# Interface variants of an antibody Fv against an EthD domain-containing protein

The target was an EthD domain-containing protein from Hyphomicrobiales, possibly a single domain of it. The site was largely helical, with contributions from strands and loops.

Target sequence: MARMVVIYPTPENVEAFDRHYFEIHVPLAKKIPGLRKYEVSDGPIATPVGPSSIHRIGTLHFDDLAAIKKAFASPEGQAAAADRRLFAPDDSGVQMFLFDDRDV

Starting Fv: VH: QVQLVQSGAEVKKPGASVKVSCKASGYNIGSSPVNWVRQAPGQGLEWMGWIVADFINTKYAQKVQGRVTMTADTSTSTAYMDLRSLRSDDTAVYYCARLPLSAKDIEKHVWGQGTTVTVSS VL: DIVMTQTPLSLSVTPGQPASISCKSSQSLENIFIPGALYWYLQKPGQPPQLLIYEVSNRFSGVPDRFSGSGSGTDFTLKISRVEAEDVGIYYCMQTLSLPYTFGQGTKVEIK

Predicted starting complex, target first:
């Protein structure tokens, strides 16, 4: 199994971010081929020492890293990626991690 | 029908400012980029910057950083480009444009008609 | 900034003959998340630029099938299979991989 984790810092306009994310972005992302599961954080994100500066964490599950690459080569995957650049531009502090996972 | 209509030509002296308007119809300017591109006489196209107003996502080209402000009024569907401290080499046609980010929105690709700004002493 | 270099800067073409315009980027335009970050425009005299080719190789609506785009990485080509009088103007490539968006210098196409 593999996953892509997207970590969004708190945006300047939280209401606009959330409205767009759930009304536009999530529907686009659900069309990505090979997507097994899509999870998003619900409510405030805490750290051991108090609140974080992170607003949203999204986790997309795929069969393997090759499936992630194939998914984002597709028109649907690329439309979702283009949309992300609008509401969370590359210099906003958004982080993305792609990795295989295993049970331990 | 997606359309961008710009304000009329301007003649300015060096050191002045110009504010070009760009009225959009047929799409949401708040959630989509409004790009500004200029073209000096006999020269190529130069991207100046963009604004995605709903997300406070504003980017400017290095050459105009510090002299330009791009804004949008989503209630009137109008974007603005304010260029200050004008120089003679700011003489150009200024376009607003919706440039494509993906095939999903390709049919909404559009350029404004252009606004000629002349800076002469 | 990504520098886009077009060759040739000028073409004189006999009507009905093919034309080819090269566009080279200073770095690869390949990105897993950004679909085909290369576009072609035609600017006819006195007009705004008009889109010809999006995402390297797709013709925009209403663009004749004599126009085709190809390429990958740093090397891209626009071909016109049979140049017509209405094809006169200045052709630009544009990259959309990163801001600032950048254009090639333009290729002026004329009928001789």
């Amino acid at each position: 199994m593999a996953r892509m984790v997207v970590i969004y810092p708190t945006p300047e306009n939280v209401e606009a971010f959330d409205r767009h994310y759930f009304e536009i972005h999530v529907p686009l992302a659900k069309k990505i081929p090979g997507l097994r599961k899509y999870e998003v954080s619900d409510g405030p994100i805490a750290t051991p020492v108090g609140p974080s500066s992170i607003h949203r964490i999204g986790t997309l599950h795929f069969d393997d890293l090759a499936a992630i690459k194939k998914a984002f080569a597709s028109p649907e995957g690329q439309a979702a990626a283009a949309d992300r650049r609008l509401f969370a531009p590359d210099d906003s502090g958004v982080q993305m991690f792609l990795f295989d996972d295993r049970d331990v | 029908q997606v359309q961008l209509v710009q304000s009329g030509a301007e003649v300015k002296k060096p050191g002045a400012s110009v504010k070009v308007s760009c009225k959009a119809s047929g799409y949401n300017i708040g959630s989509s980029p409004v790009n500004w591109v200029r073209q000096a006489p006999g020269q190529g196209l130069e991207w100046m910057g963009w604004i995605v107003a709903d997300f406070i996502n504003t980017k400017y080209a290095q050459k105009v950083q510090g002299r330009v402000t791009m804004t949008a009024d989503t209630s009137t569907s109008t974007a603005y480009m304010d260029l200050r401290s004008l120089r003679s080499d700011d003489t150009a046609v200024y376009y607003c444009a919706r440039l494509p980010l993906s095939a999903k929105d390709i049919e909404k690709h559009v350029w404004g008609q252009g606004t000629t700004v002349t800076v002469s002493s | 900034d990504i520098v886009m270099t077009q060759t040739p800067l000028s073409l004189s073409v006999t009507p009905g003959q093919p034309a080819s315009i090269s566009c080279k980027s200073s770095q690869s335009l390949e990105n897993i998340f950004i679909p085909g970050a290369l576009y072609w425009y035609l600017q006819k005299p006195g007009q705004p630029p008009q889109l010809l080719i999006y995402e390297v190789s797709n013709r925009f609506s209403g663009v004749p099938d004599r126009f085709s785009g190809s390429g990958s990485g740093t090397d891209f080509t626009l071909k016109i299979s049979r140049v017509e009088a209405e094809d006169v103007g200045i052709y630009y490539c544009m990259q959309t991989l990163s801001l600032p968006y950048t254009f090639g210098q333009g290729t002026k196409v004329e009928i001789k």

All structures and changes in binding came from a computational model that evaluated predicted interfaces; none was measured. Residues are numbered sequentially along each chain, not by an antibody convention.

Initially, heavy-chain loops gathered around target Leu86, while light-chain CDR-L1 met a hydrophobic patch that included target Met4, Phe72, Met96 and Leu98. Each candidate carried one swap and was compared with the parent sequence, meaning the best design up to that point.

## 1. Heavy-chain P33L

Heavy-chain Pro33, in CDR-H1, rested against target Leu86. Leucine here gave a poorer predicted binder, and proline was retained. The new residue could not be placed reliably, so its contacts offer no explanation, although proline's rigid ring may help shape the loop.

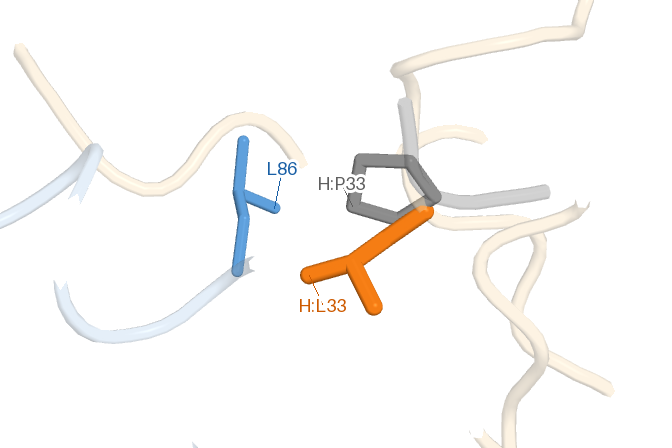
Heavy-chain P33L, with the old side chain in gray, the new one in orange and target Leu86 in blue. Dashes in these pictures mark polar contacts in a single prediction; some don't hold up in repeat predictions, and the text doesn't count them.

## 2. Light-chain P35I

In CDR-L1, light-chain Pro35 lay against target Gln78. The isoleucine candidate was predicted to bind more tightly and became the parent sequence. Ile35 contacted target Ala73 and Gln78, with a backbone hydrogen bond to the latter. Further backbone hydrogen bonds linked light-chain Phe33 to target Gln78 and light-chain Leu97 to target Arg85, while light-chain Ile32 lost contact with target Lys69. Replacing proline frees a backbone NH and relaxes the loop, which may have improved the fit.

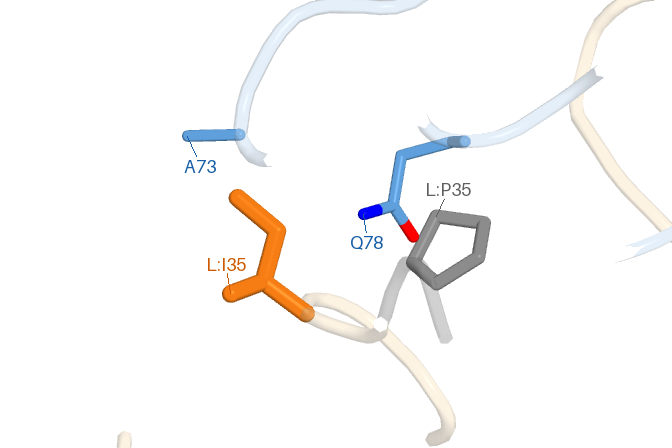
Light-chain P35I beside target Ala73 and Gln78.

## 3. Light-chain Y101F

Light-chain Tyr101, in CDR-L3, had no consistent contact with the target. The predicted effect of phenylalanine was positive, and the swap was carried forward. The new ring only grazed target Arg85, and heavy-chain Leu101 lost its contact with target Leu86. These changes do not readily explain the gain; perhaps the hydroxyl had been poorly accommodated.

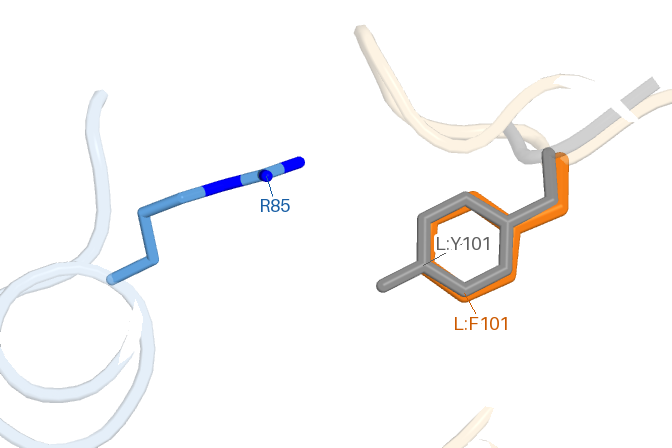
Light-chain Y101F near target Arg85.

## 4. Heavy-chain L101Y

Heavy-chain Leu101, in CDR-H3, now leaned on target Arg85. With tyrosine, the candidate was less likely to bind, by the model, and was set aside. The ring reached target Ala82, Arg85 and Leu86, so wider contact did not mean a better fit. Its bulk may have been awkward against the helix.

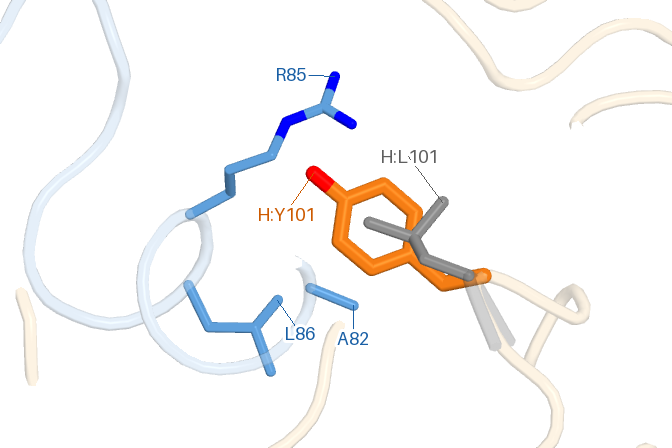
Heavy-chain L101Y with target Ala82, Arg85 and Leu86.

## 5. Heavy-chain I56Y

Heavy-chain Ile56 of CDR-H2 touched Glu12 in a target loop. A swap to tyrosine left predicted binding about the same, and the parent sequence stood. Tyrosine kept that contact and added target Asn13, suggesting that covering more of this polar loop offered little.

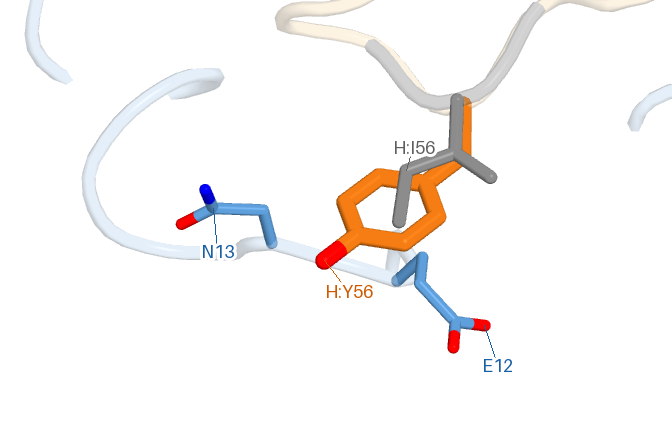
Heavy-chain I56Y beside target Glu12 and Asn13.

## 6. Light-chain G36P

Light-chain Gly36, in CDR-L1, made only glancing contact with target Gln78. The proline candidate was predicted to bind more weakly and was dropped. Proline had no persistent target contact. Although light-chain Ile35 gained packing against target Gln78, light-chain Phe33 lost target Met96 and light-chain Ile34 lost target Arg85. The restricted backbone of proline probably distorted the loop.

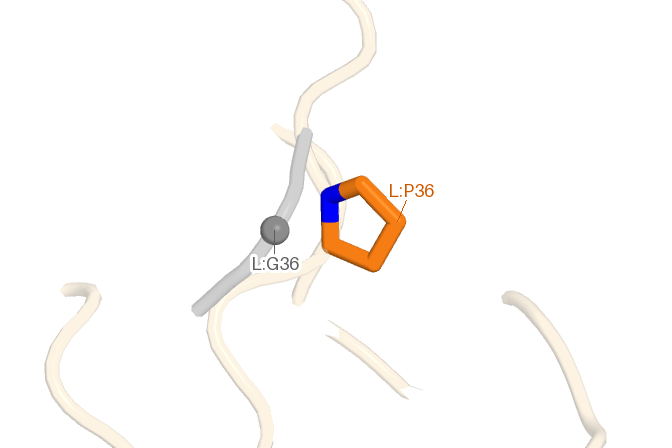
Close-up of the light-chain G36P swap.

## 7. Light-chain G36L

The same glycine, at the fringe of target Gln78, was next replaced by leucine. The predicted effect was neutral, and glycine stayed. Leucine likewise only brushed target Gln78. There was apparently room for a side chain, which points to backbone geometry as the trouble with proline.

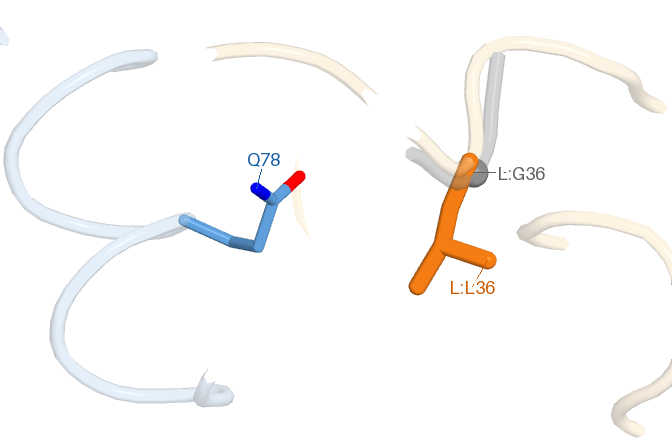
Light-chain G36L near target Gln78.

## 8. Heavy-chain K104L

In CDR-H3, heavy-chain Lys104 lay against target Leu28 and Ala79. The leucine candidate was about as likely to bind, by the model, and was not adopted. Leucine kept target Ala79 and exchanged Leu28 for Pro75. One nonpolar contact may have compensated for another, with the charge contributing little.

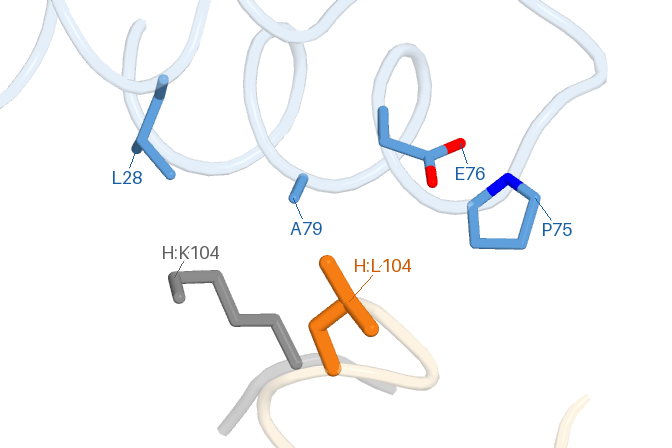
Heavy-chain K104L among target Leu28, Pro75, Glu76 and Ala79.

## 9. Heavy-chain L101W

Tryptophan was placed at heavy-chain position 101, where leucine contacted target Arg85. The predicted effect was negative, so leucine remained. Tryptophan touched target Ala82, Arg85 and Leu86 and formed a hydrogen bond to the Ala82 backbone. As with tyrosine, the added contacts did not account for the outcome; a large aromatic ring may cost more to accommodate here than it returns.

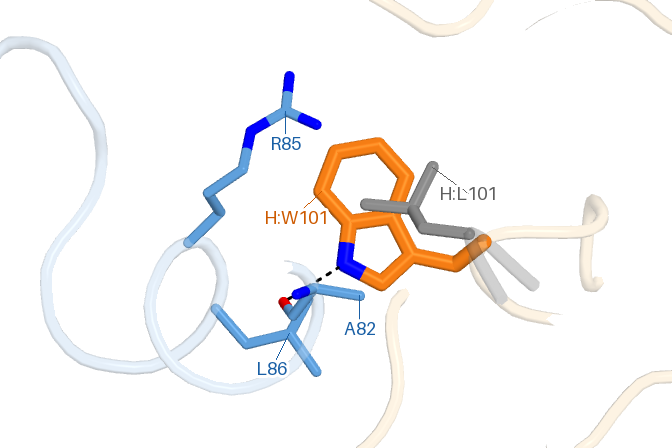
Heavy-chain L101W with target Ala82, Arg85 and Leu86.

## 10. Light-chain F33K

Light-chain Phe33, in CDR-L1, nestled among target Met4, Phe72, Met96 and Leu98 and made a backbone hydrogen bond to target Gln78. The lysine candidate was a poorer predicted binder and was discarded. Lysine preserved the hydrogen bond and both methionine contacts, but lost target Phe72 and Leu98 and came close to target Arg84. Reduced hydrophobic packing and repulsion between positive charges probably both contributed.

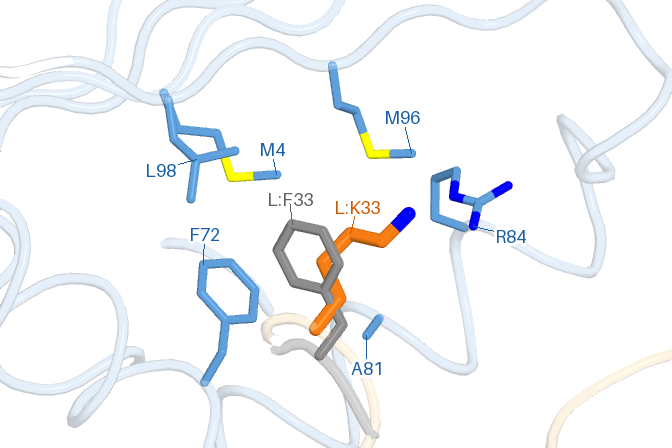
Light-chain F33K among target Met4, Phe72, Ala81, Arg84, Met96 and Leu98.

## 11. Heavy-chain K104M

Methionine replaced heavy-chain Lys104, the neighbor of target Leu28 and Ala79. Predicted binding was essentially unchanged, and the parent sequence kept lysine. Methionine contacted only target Ala79. All three residues tried here shared that contact, so a stretch of nonpolar side chain may suffice.

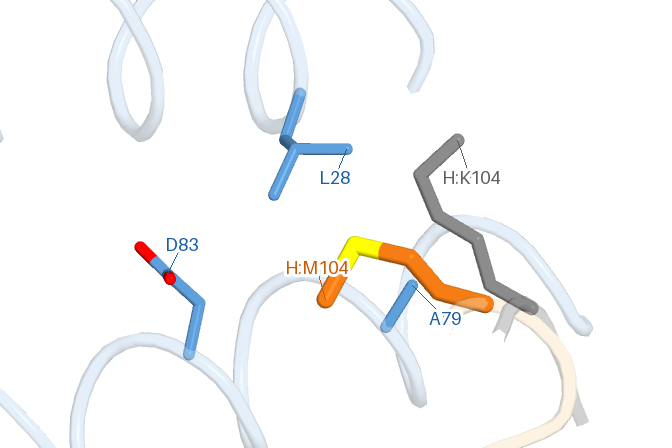
Heavy-chain K104M with target Leu28, Ala79 and Asp83.

## 12. Light-chain L97F

Light-chain Leu97, in CDR-L3, formed a backbone hydrogen bond to target Arg85. Phenylalanine made the candidate more likely to bind, by the model, and entered the parent sequence. The hydrogen bond persisted, and light-chain Ile35 gained packing against target Gln78. Because the ring made no new target contact, the benefit may have been indirect, through support of the neighboring loop.

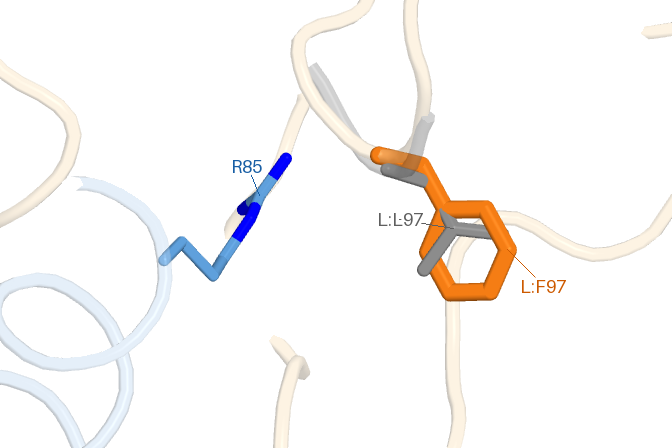
Light-chain L97F beside target Arg85.

## 13. Heavy-chain I56Y

Tyrosine was tried again at heavy-chain position 56, where isoleucine still touched target Glu12 in the updated parent sequence. The result was a comparable predicted binder, and isoleucine stayed. Tyrosine again met target Glu12 and Asn13, and light-chain Ile32 picked up target Leu98. In both backgrounds, the extra contact seemed to matter little.

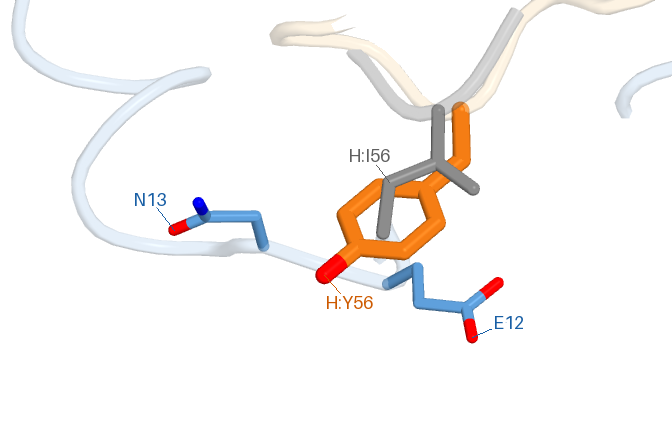
Heavy-chain I56Y with target Glu12 and Asn13.

## 14. Heavy-chain K59D

Heavy-chain Lys59, in CDR-H2, formed a salt bridge with target Asp91. With aspartate there, the Fv was predicted to bind more weakly, and lysine was kept. Two negative charges now sat close together. Trading attraction for repulsion likely explains the decline, which a new contact between light-chain Ile32 and target Leu98 did not offset.

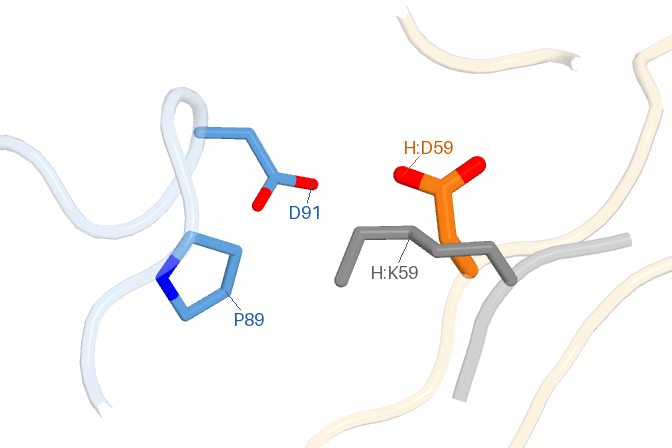
Heavy-chain K59D near target Pro89 and Asp91.

## 15. Light-chain I34V

Light-chain Ile34 of CDR-L1 rested on target Arg85. Shortening it to valine had no clear predicted effect, and the parent sequence was unchanged. Valine only skimmed target Gln78 and Arg85, suggesting that close packing by this side chain was dispensable.

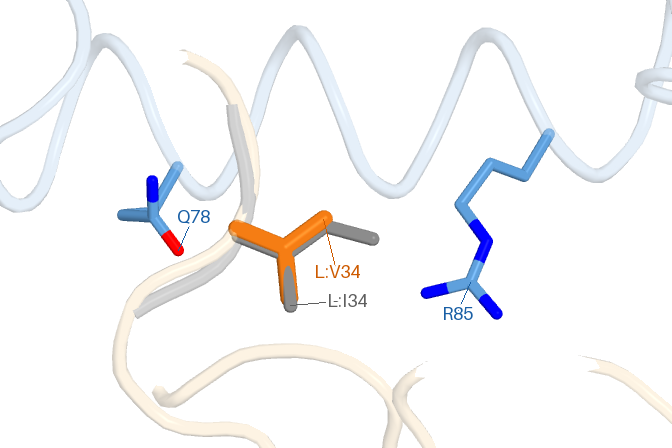
Light-chain I34V with target Gln78 and Arg85.

## 16. Heavy-chain N57D

Heavy-chain Asn57, in CDR-H2, hydrogen-bonded to the backbone of target Leu86 and lay against target Pro89. The aspartate candidate was a far poorer predicted binder and was rejected. The hydrogen bond disappeared, and contact with Pro89 became marginal. Heavy-chain Ile56 also lost target Glu12, while heavy-chain Lys59 gained packing against target Asp91. Asparagine can donate a hydrogen bond to a backbone carbonyl, whereas charged aspartate cannot, which probably explains much of the loss.

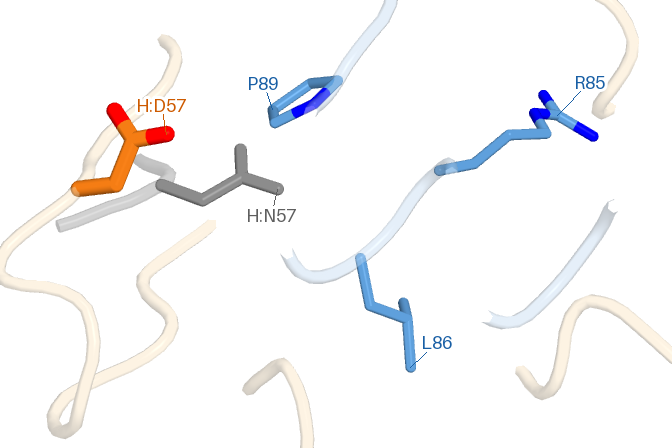
Heavy-chain N57D beside target Arg85, Leu86 and Pro89.

## The best design and what the predictions favor

The best design was candidate 12, combining light-chain P35I, Y101F and L97F. It was a far better predicted binder than the starting Fv, and its interface was modelled with confidence.

Final Fv: VH: QVQLVQSGAEVKKPGASVKVSCKASGYNIGSSPVNWVRQAPGQGLEWMGWIVADFINTKYAQKVQGRVTMTADTSTSTAYMDLRSLRSDDTAVYYCARLPLSAKDIEKHVWGQGTTVTVSS VL: DIVMTQTPLSLSVTPGQPASISCKSSQSLENIFIIGALYWYLQKPGQPPQLLIYEVSNRFSGVPDRFSGSGSGTDFTLKISRVEAEDVGIYYCMQTFSLPFTFGQGTKVEIK

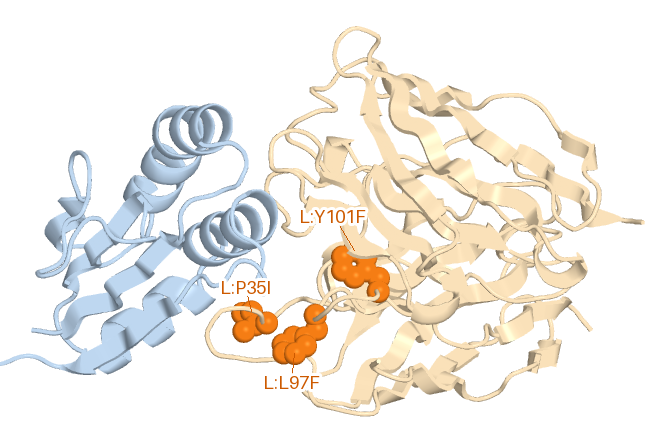
The final complex, with the target in pale blue, the binder in pale orange and side chains that differ from the start as orange spheres.

In the heavy chain, the predictions favor a hydrogen-bond donor at position 57 for the backbone of target Leu86, a positive charge at 59 opposite target Asp91, proline at 33 and leucine over large aromatics at 101. Positions 56 and 104 tolerated the swaps tried. Heavy-chain Trp50 and Phe55 also contacted target Leu86 in the final model but were not varied.

In the light chain, they favor phenylalanine at 33 for the hydrophobic patch, isoleucine at 35 and phenylalanine at 97 and 101, with loops that offer backbone hydrogen bonds to target Gln78 and Arg85. They disfavor proline at light-chain 35 or 36, like charges near target Arg84 or Asp91 and, most strongly, aspartate in place of heavy-chain Asn57.